Client: The target is a DUF5615 domain-containing protein, with this sequence: MNIFVDENIPSMTVKELIKLGHNIVDIRGSDKRGMIDDDIWKFCHEEKRLLITTDKGFAQKRHKNHYGILIVRLKQPNKLRIHQKVMQAINRFKEKEWTGLTVVMQDLFHTINRAKK

The starting design is a 77-residue minibinder: NKKEKLFEIMKEAQDNEDLSEVIEELGDAIDNYEENKKEAIKAFKRYLKELKKSGLFEEDFSDDEIVELIEELLELQ

A model of the two together, with the target as the first chain:
Amino acid sequence: MNIFVDENIPSMTVKELIKLGHNIVDIRGSDKRGMIDDDIWKFCHEEKRLLITTDKGFAQKRHKNHYGILIVRLKQPNKLRIHQKVMQAINRFKEKEWTGLTVVMQDLFHTINRAKK
Amino acid sequence: NKKEKLFEIMKEAQDNEDLSEVIEELGDAIDNYEENKKEAIKAFKRYLKELKKSGLFEEDFSDDEIVELIEELLELQ
């Protein structure tokens, strides 16, 4: 699956996603640094990528056409907790389910929203 | 028992889009539990009401039982 990760997703998570066979664009790559939210959104839409982020602001785009939004929203985030939440969501939903799907991972629960046709 | 049944239903309810708003409210309230125990109990009661309305779960809990449920959820983190 084609995935974009923002700078807050741990490198251990990126490595595990690559090991699983996903194509990852990491914002920390040299030509992606300094992208603002609108640039990230446009890039993910153009390249048909699942967006994995800790920025809850992307939830406001859940009703638009997209290829998946995974938001990790923790009260006190750390690398291990973010990693666990990303892997939990990736394991829960199959690749074909992500188009139009927004998943918000909280400390205790997750929530979903599906874009309408 | 009704506690175990509730927790199994809550796991499945996370994928019900119609419940997302009340689940988010409950998650936020429990995360701040030490600071706002009264609001966490209220949010949990609202969630139980929505589960009953949806036909998913119809059992009631006292305020003290809700406190126990919240404390067990916090241990699962």

What is the site like?

Consultant: It spans target strand residues R73, V104 and H110 to R114, loop residues K75, F93 and Q106 to F109, and the helical R92. The starting design, our first reference, has no reliable placement on the target. All structures and outcomes here come from a prediction model rather than measurement, and real binding may differ.

Client: What do the binder substitutions E17D and L73V do?

Consultant: The mutant is a poorer predicted binder. Both side chains shorten, an acid in helix 2 and a hydrophobic residue in helix 4, and the placement stays uncertain.

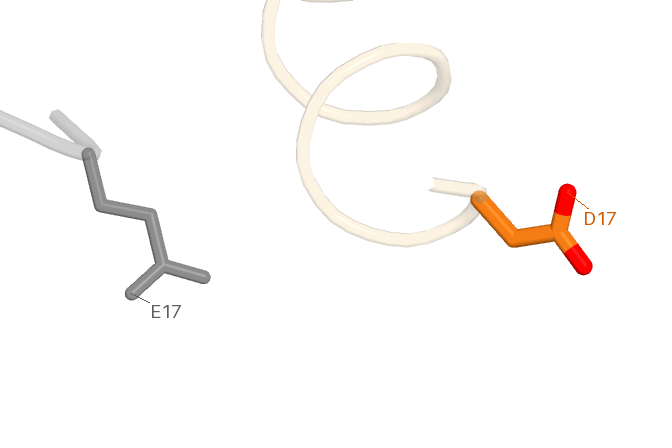
E17D in overlaid binders with no target residue nearby; close-ups show old side chains gray, new ones orange and target residues blue. Here and below, any dashes link polar atoms that lie close in one sampled model; the description keeps to bonds found in a majority of the models.

Client: And E24Q with N32D?

Consultant: Expect a weaker binder. Together they move a negative charge two turns along helix 2, without producing a dependable pose.

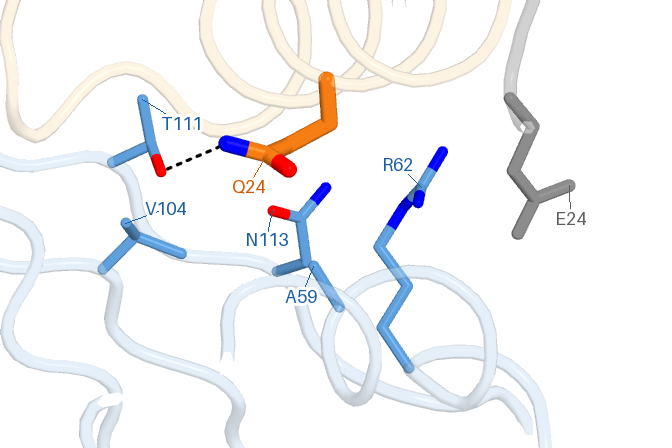
E24Q in overlaid binders, with target R62, V104, T111 and N113.

Client: How about L26F, D28N and I30L?

Consultant: They give a poorer predicted binder. Helix 2 loses an acid and has two hydrophobic residues reshaped, but no trustworthy contacts emerge to explain the result.

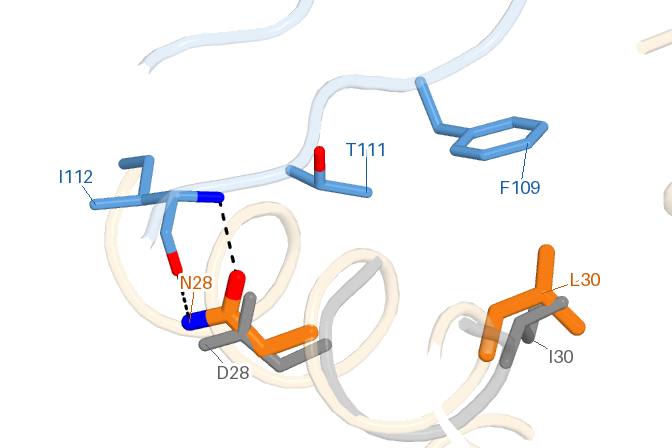
D28N and I30L in overlaid binders, with target F109, T111 and I112.

Client: E24D with D31S?

Consultant: This is expected to be a weaker binder. One helix 2 acid shortens and another becomes a small hydroxyl residue, leaving the pose unresolved.

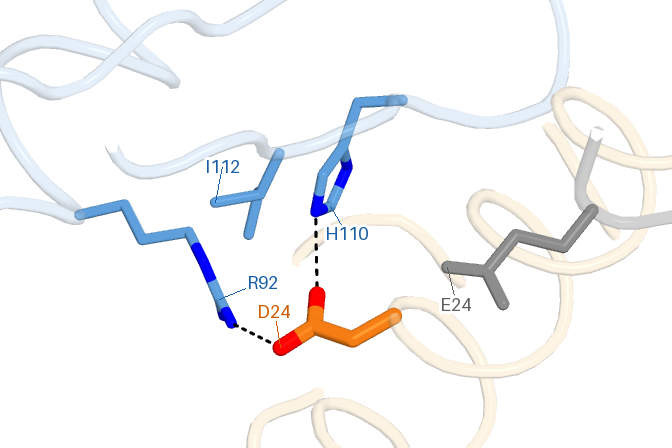
E24D in overlaid binders, with target R92, H110 and I112.

Client: What about D15L, E24G and L26R?

Consultant: The prediction is a poorer binder, again with no clear placement. Two acids go and a leucine becomes charged, while the glycine may loosen helix 2.

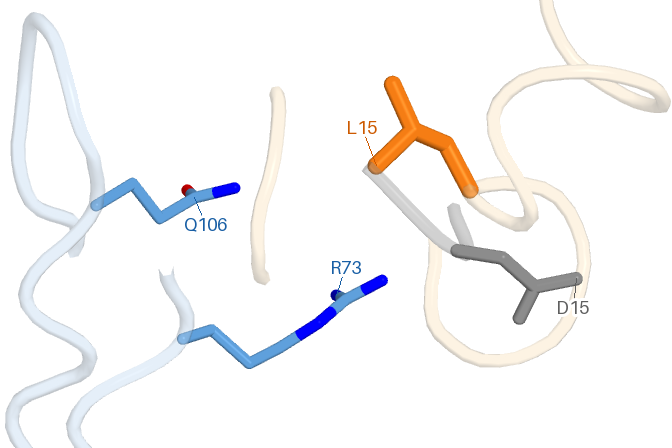
D15L in overlaid binders, with target R73 and Q106.

Client: E17M, I23Y and D31N?

Consultant: A weaker binder is expected. Helix 2 sheds two negative charges and gains an aromatic ring, yet finds no definite position on the target.

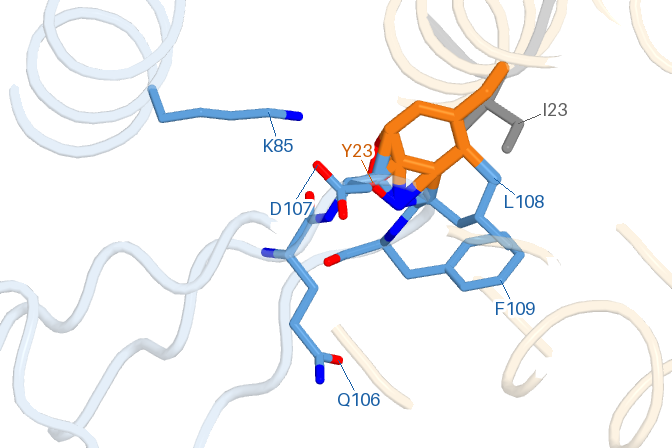
I23Y in overlaid binders, with target K85 and Q106 to F109.

Client: What happens with I23V and D31S?

Consultant: That mutant is a poorer predicted binder. Both substitutions shrink helix 2 side chains, and the pose is too uncertain to show which matters.

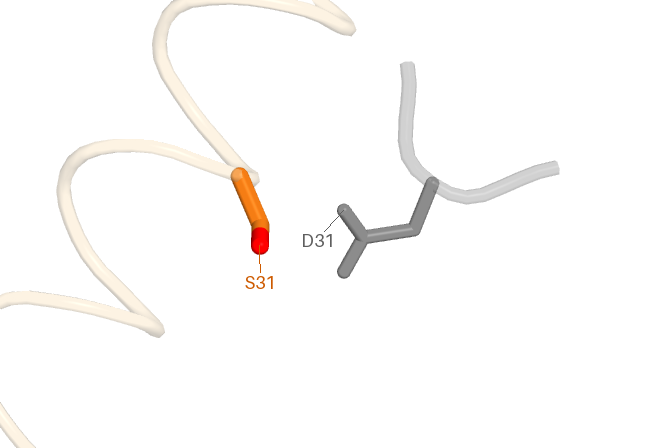
D31S in overlaid binders, with no target residue nearby.

Client: And G27W with N32E?

Consultant: We should expect a weaker binder. Tryptophan offers a broad packing surface on helix 2 and glutamate adds charge, but no convincing interface forms.

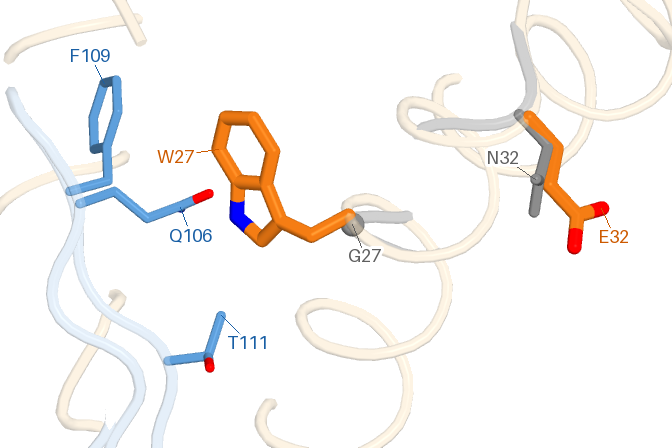
G27W and N32E in overlaid binders, with target Q106, F109 and T111.

Client: G27W with D28K?

Consultant: It too is a poorer predicted binder. Reversing the charge beside the tryptophan leaves the placement in doubt. The starting design remains the reference.

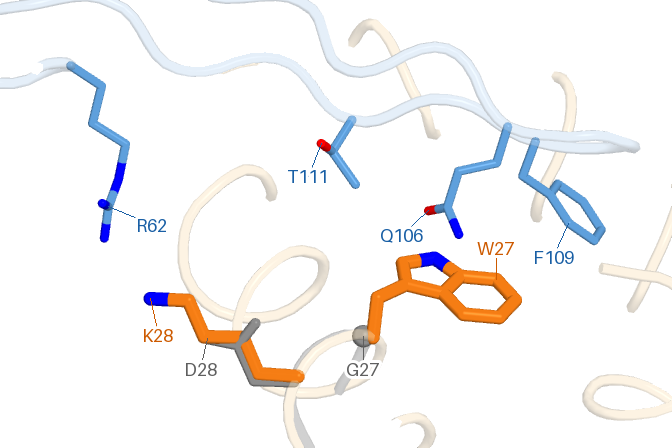
G27W and D28K in overlaid binders, with target R62, Q106, F109 and T111.

Client: How about E24Q, D31E and N32D?

Consultant: This mutant is a better predicted binder and becomes the reference, carrying all three forward. Helix 2 now has a defined position: its Q24 rests against target R73, its E31 against target D107, and its D32 forms a salt bridge with target K75.

An acid suits that lysine, but E24Q and N32D alone give a poorer predicted binder, so D31E makes the difference in this background. Its contacts don't explain why, since it lies near another negative charge. Glutamate's greater preference for helices over aspartate is one possibility.

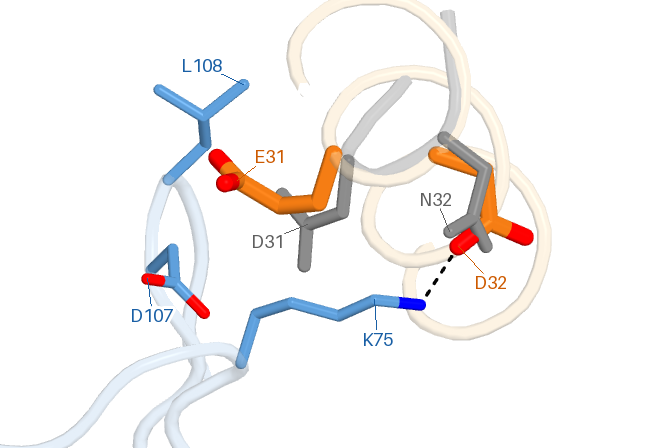
D31E and N32D, with target K75, D107 and L108.

Client: What do E4A, I9V and E25D do?

Consultant: They are expected to make a weaker binder, and the pose becomes uncertain again. Binder E4 and I9 in helix 1 and E25 in helix 2 make no consistent target contact in the reference, so the effect may run through the binder's own fold.

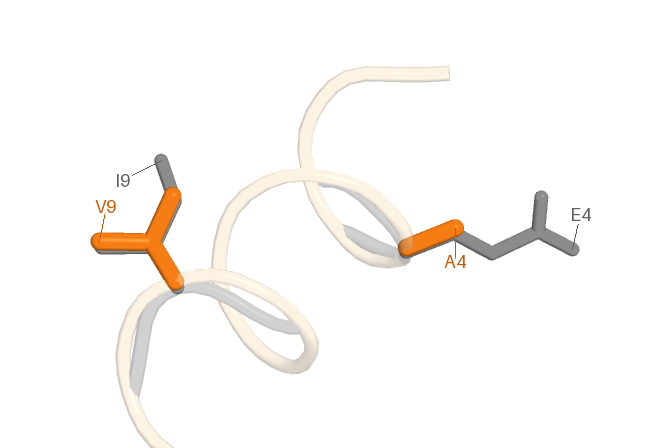
E4A and I9V, with no target residue nearby.

Client: I23M with S54L?

Consultant: That is a far poorer predicted binder, with no reliable pose. In the reference, binder I23 nestles against target F109 and T111, whereas binder S54 in helix 3 has no regular target partner. Flexible methionine may fit less well than branched isoleucine, though either substitution could be responsible.

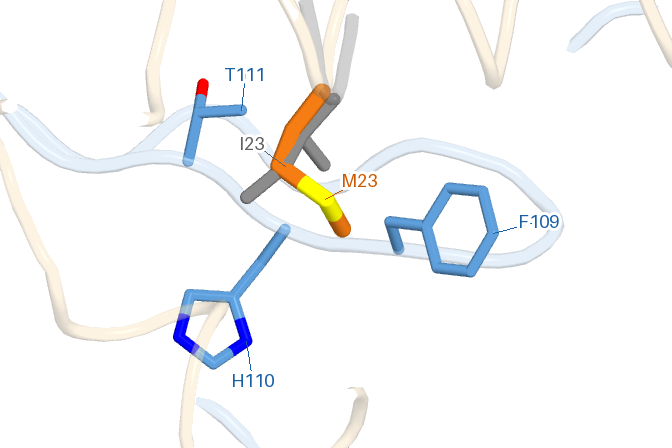
I23M, with target F109, H110 and T111.

Client: And S20H, G27S and I30Y?

Consultant: Expect a much weaker binder, without a clear placement. In the reference, binder S20 touches target T111 and hydrogen-bonds to the target's I112 backbone. Binder G27 grazes target Q106 and F109, and binder I30 lies against target L108 and F109. Each substitution adds bulk to this face of helix 2, which may crowd it.

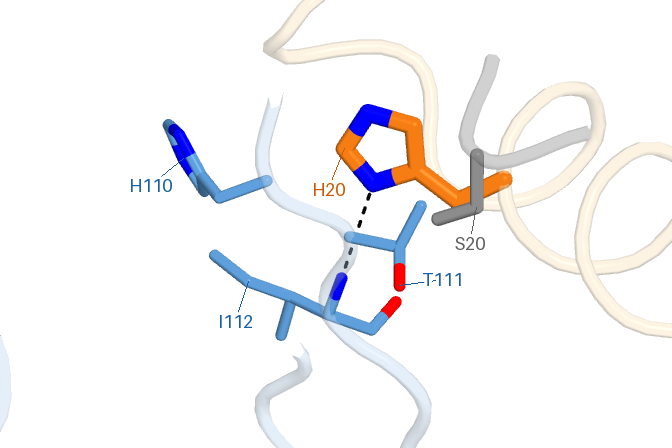
S20H, with target H110, T111 and I112.

Client: What about K37P and E75A?

Consultant: The mutant is a far better predicted binder, and both substitutions join the reference. Neither binder position, 37 in helix 3 or 75 in helix 4, consistently touches the target before or after. Elsewhere, binder Q24 gains packing and a hydrogen bond with target T111, and binder Q77 reaches target L108. Binder D15 and E17 lose their packing against target F93 and N113, respectively.

Proline can suit the start of a helix and alanine favors helices generally, so they may settle the fold. The contacts alone don't explain so large a gain, and neither substitution can be credited separately.

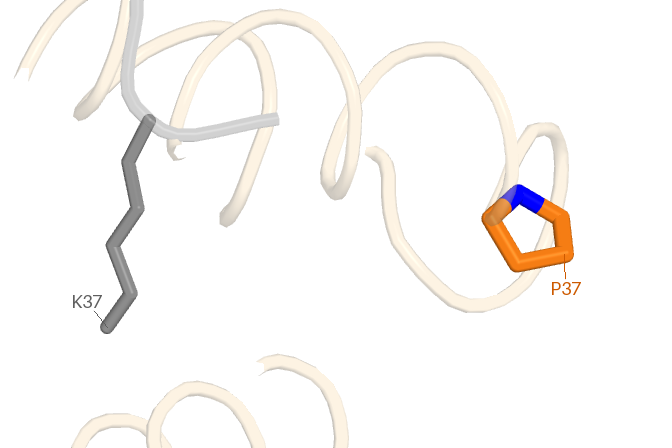
K37P in overlaid binders, with no target residue nearby.

Client: E17K, S20D and I30V?

Consultant: A much weaker binder is expected. Binder E17 packs against target I112 and hydrogen-bonds to the R114 backbone, whereas lysine only touches target N113. Aspartate at binder position 20 keeps the contact with target T111, but trades the I112 backbone bond for a hydrogen bond to N113 and a salt bridge with R62. The smaller V30 retains target L108 and loses F109.

Binder Q14 and D15 gain contacts with target I112, and binder E21 pairs with target R62. These additions apparently cannot replace the original backbone bonds and hydrophobic packing.

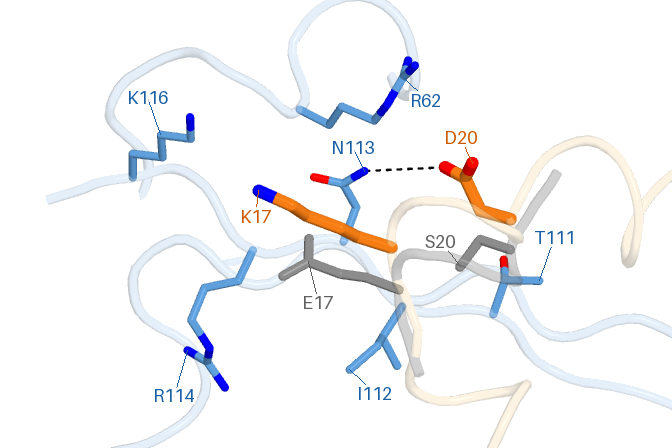
S20D and E17K, with target R62, T111 to R114, and K116.

Client: How do Q14I, Q24Y and E31Q fare?

Consultant: They make a poorer predicted binder. In helix 1, I14 still lies against target F109 and H110, but cannot make glutamine's hydrogen bonds to the H110 side chain and backbone. Binder Y24 leaves target T111, packing against K56, V104 and Q106 and hydrogen-bonding with K56 and Q106. Binder Q31 keeps target K75 and D107, adds L108 and removes the like-charge pairing.

Meanwhile, binder D28 exchanges its links to target R73 and Q106 for a salt bridge with K75. The lost polar contacts may outweigh the gains.

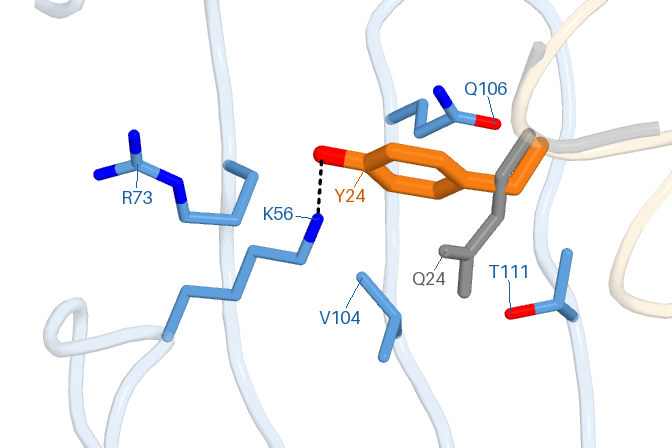
Q24Y, with target K56, R73, V104, Q106 and T111.

Client: And Q14Y, D15S and Q24T?

Consultant: This is expected to be a far weaker binder, and its placement is unreliable. The substitutions replace both glutamines that hydrogen-bond to target H110 and T111, along with the aspartate that pairs with target R92 and also bonds to H110. That network probably helps align the binder.

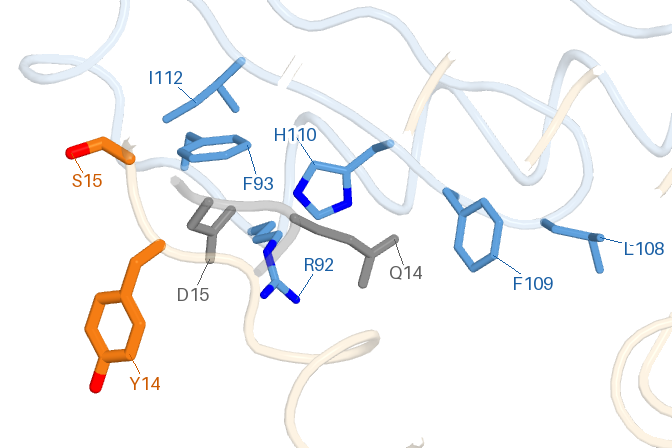
Q14Y and D15S overlaid on the reference pose, with target R92, F93, F109 and H110.

Client: What about L26K, G27L and D28N?

Consultant: The result is a far poorer predicted binder with no settled pose. Lysine puts a charge where binder L26 meets the ring of target F109. Leucine adds bulk where binder G27 skims target Q106 and F109. Asparagine neutralizes binder D28, which forms a salt bridge with target R73 and a hydrogen bond with Q106. Any of these could contribute.

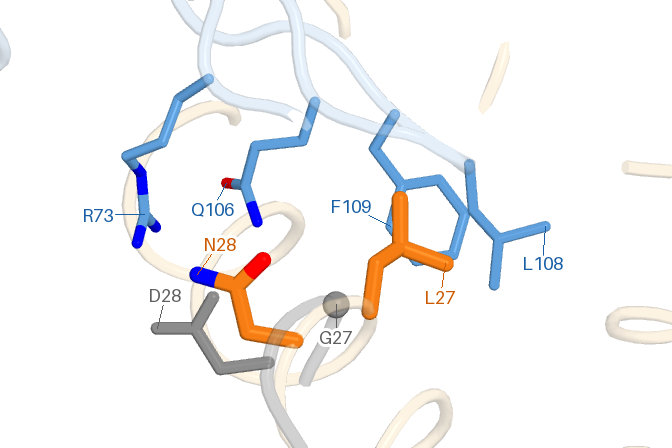
D28N and G27L overlaid on the reference pose, with target R73, Q106, L108 and F109.

Client: M10Y with S20H?

Consultant: Expect a much weaker binder. Binder Y10 keeps methionine's contact with target F109 and adds a hydrogen bond to the H110 backbone. Binder H20 keeps serine's contacts and adds packing against target I112 and N113, so these local contacts don't explain the drop.

Nearby, however, binder Q14 and D15 pick up target I112, the first losing target F109 and the second losing target R92 and H110. The larger residues may push helix 1 out of its favored alignment.

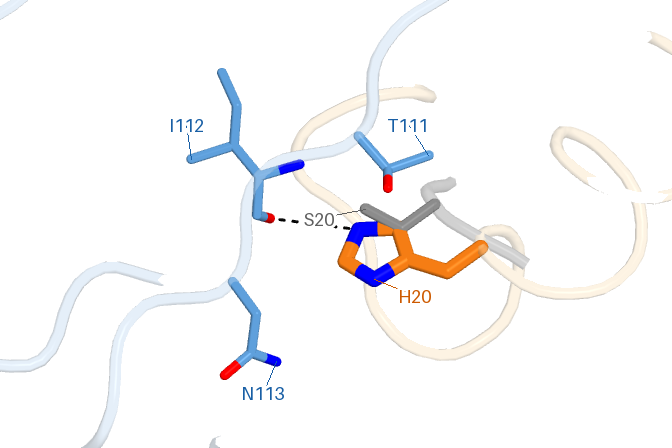
S20H, with target T111, I112 and N113.

Client: Which design comes out best overall?

Consultant: The reference carrying E24Q, D31E, N32D, K37P and E75A. It is a far better predicted binder than the start, with a confidently modelled interface: NKKEKLFEIMKEAQDNEDLSEVIQELGDAIEDYEENPKEAIKAFKRYLKELKKSGLFEEDFSDDEIVELIEELLALQ

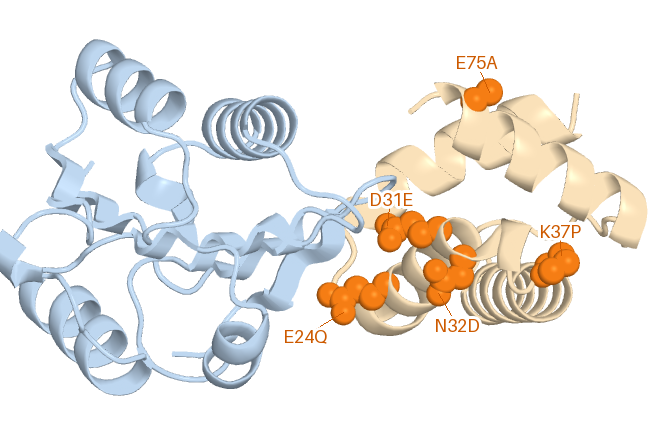
The whole final complex, with the target pale blue, the binder pale orange and the side chains from E24Q, D31E, N32D, K37P and E75A as orange spheres.

Client: So what does this target want from a binder?

Consultant: The predictions favor a hydrophobic patch, with binder M10, I23, L26 and I30 gathered around target F109. Beside it, they favor polar side chains that hydrogen-bond along the target's strand: binder Q14 to H110, Q24 to T111, the small S20 to the I112 backbone and E17 to the R114 backbone. Binder acids D15, D28 and D32 meet target R92, R73 and K75, respectively. Glutamate is favored at binder position 31, as is the pair P37 and A75 outside the interface.

The predictions argue against bulk at binder positions 20 and 27, positive charge at 26, and giving up the hydrogen bonds at 14, 15 and 24. Those are inferences from combined substitutions. Extra contacts do not reliably improve the prediction when they displace this arrangement.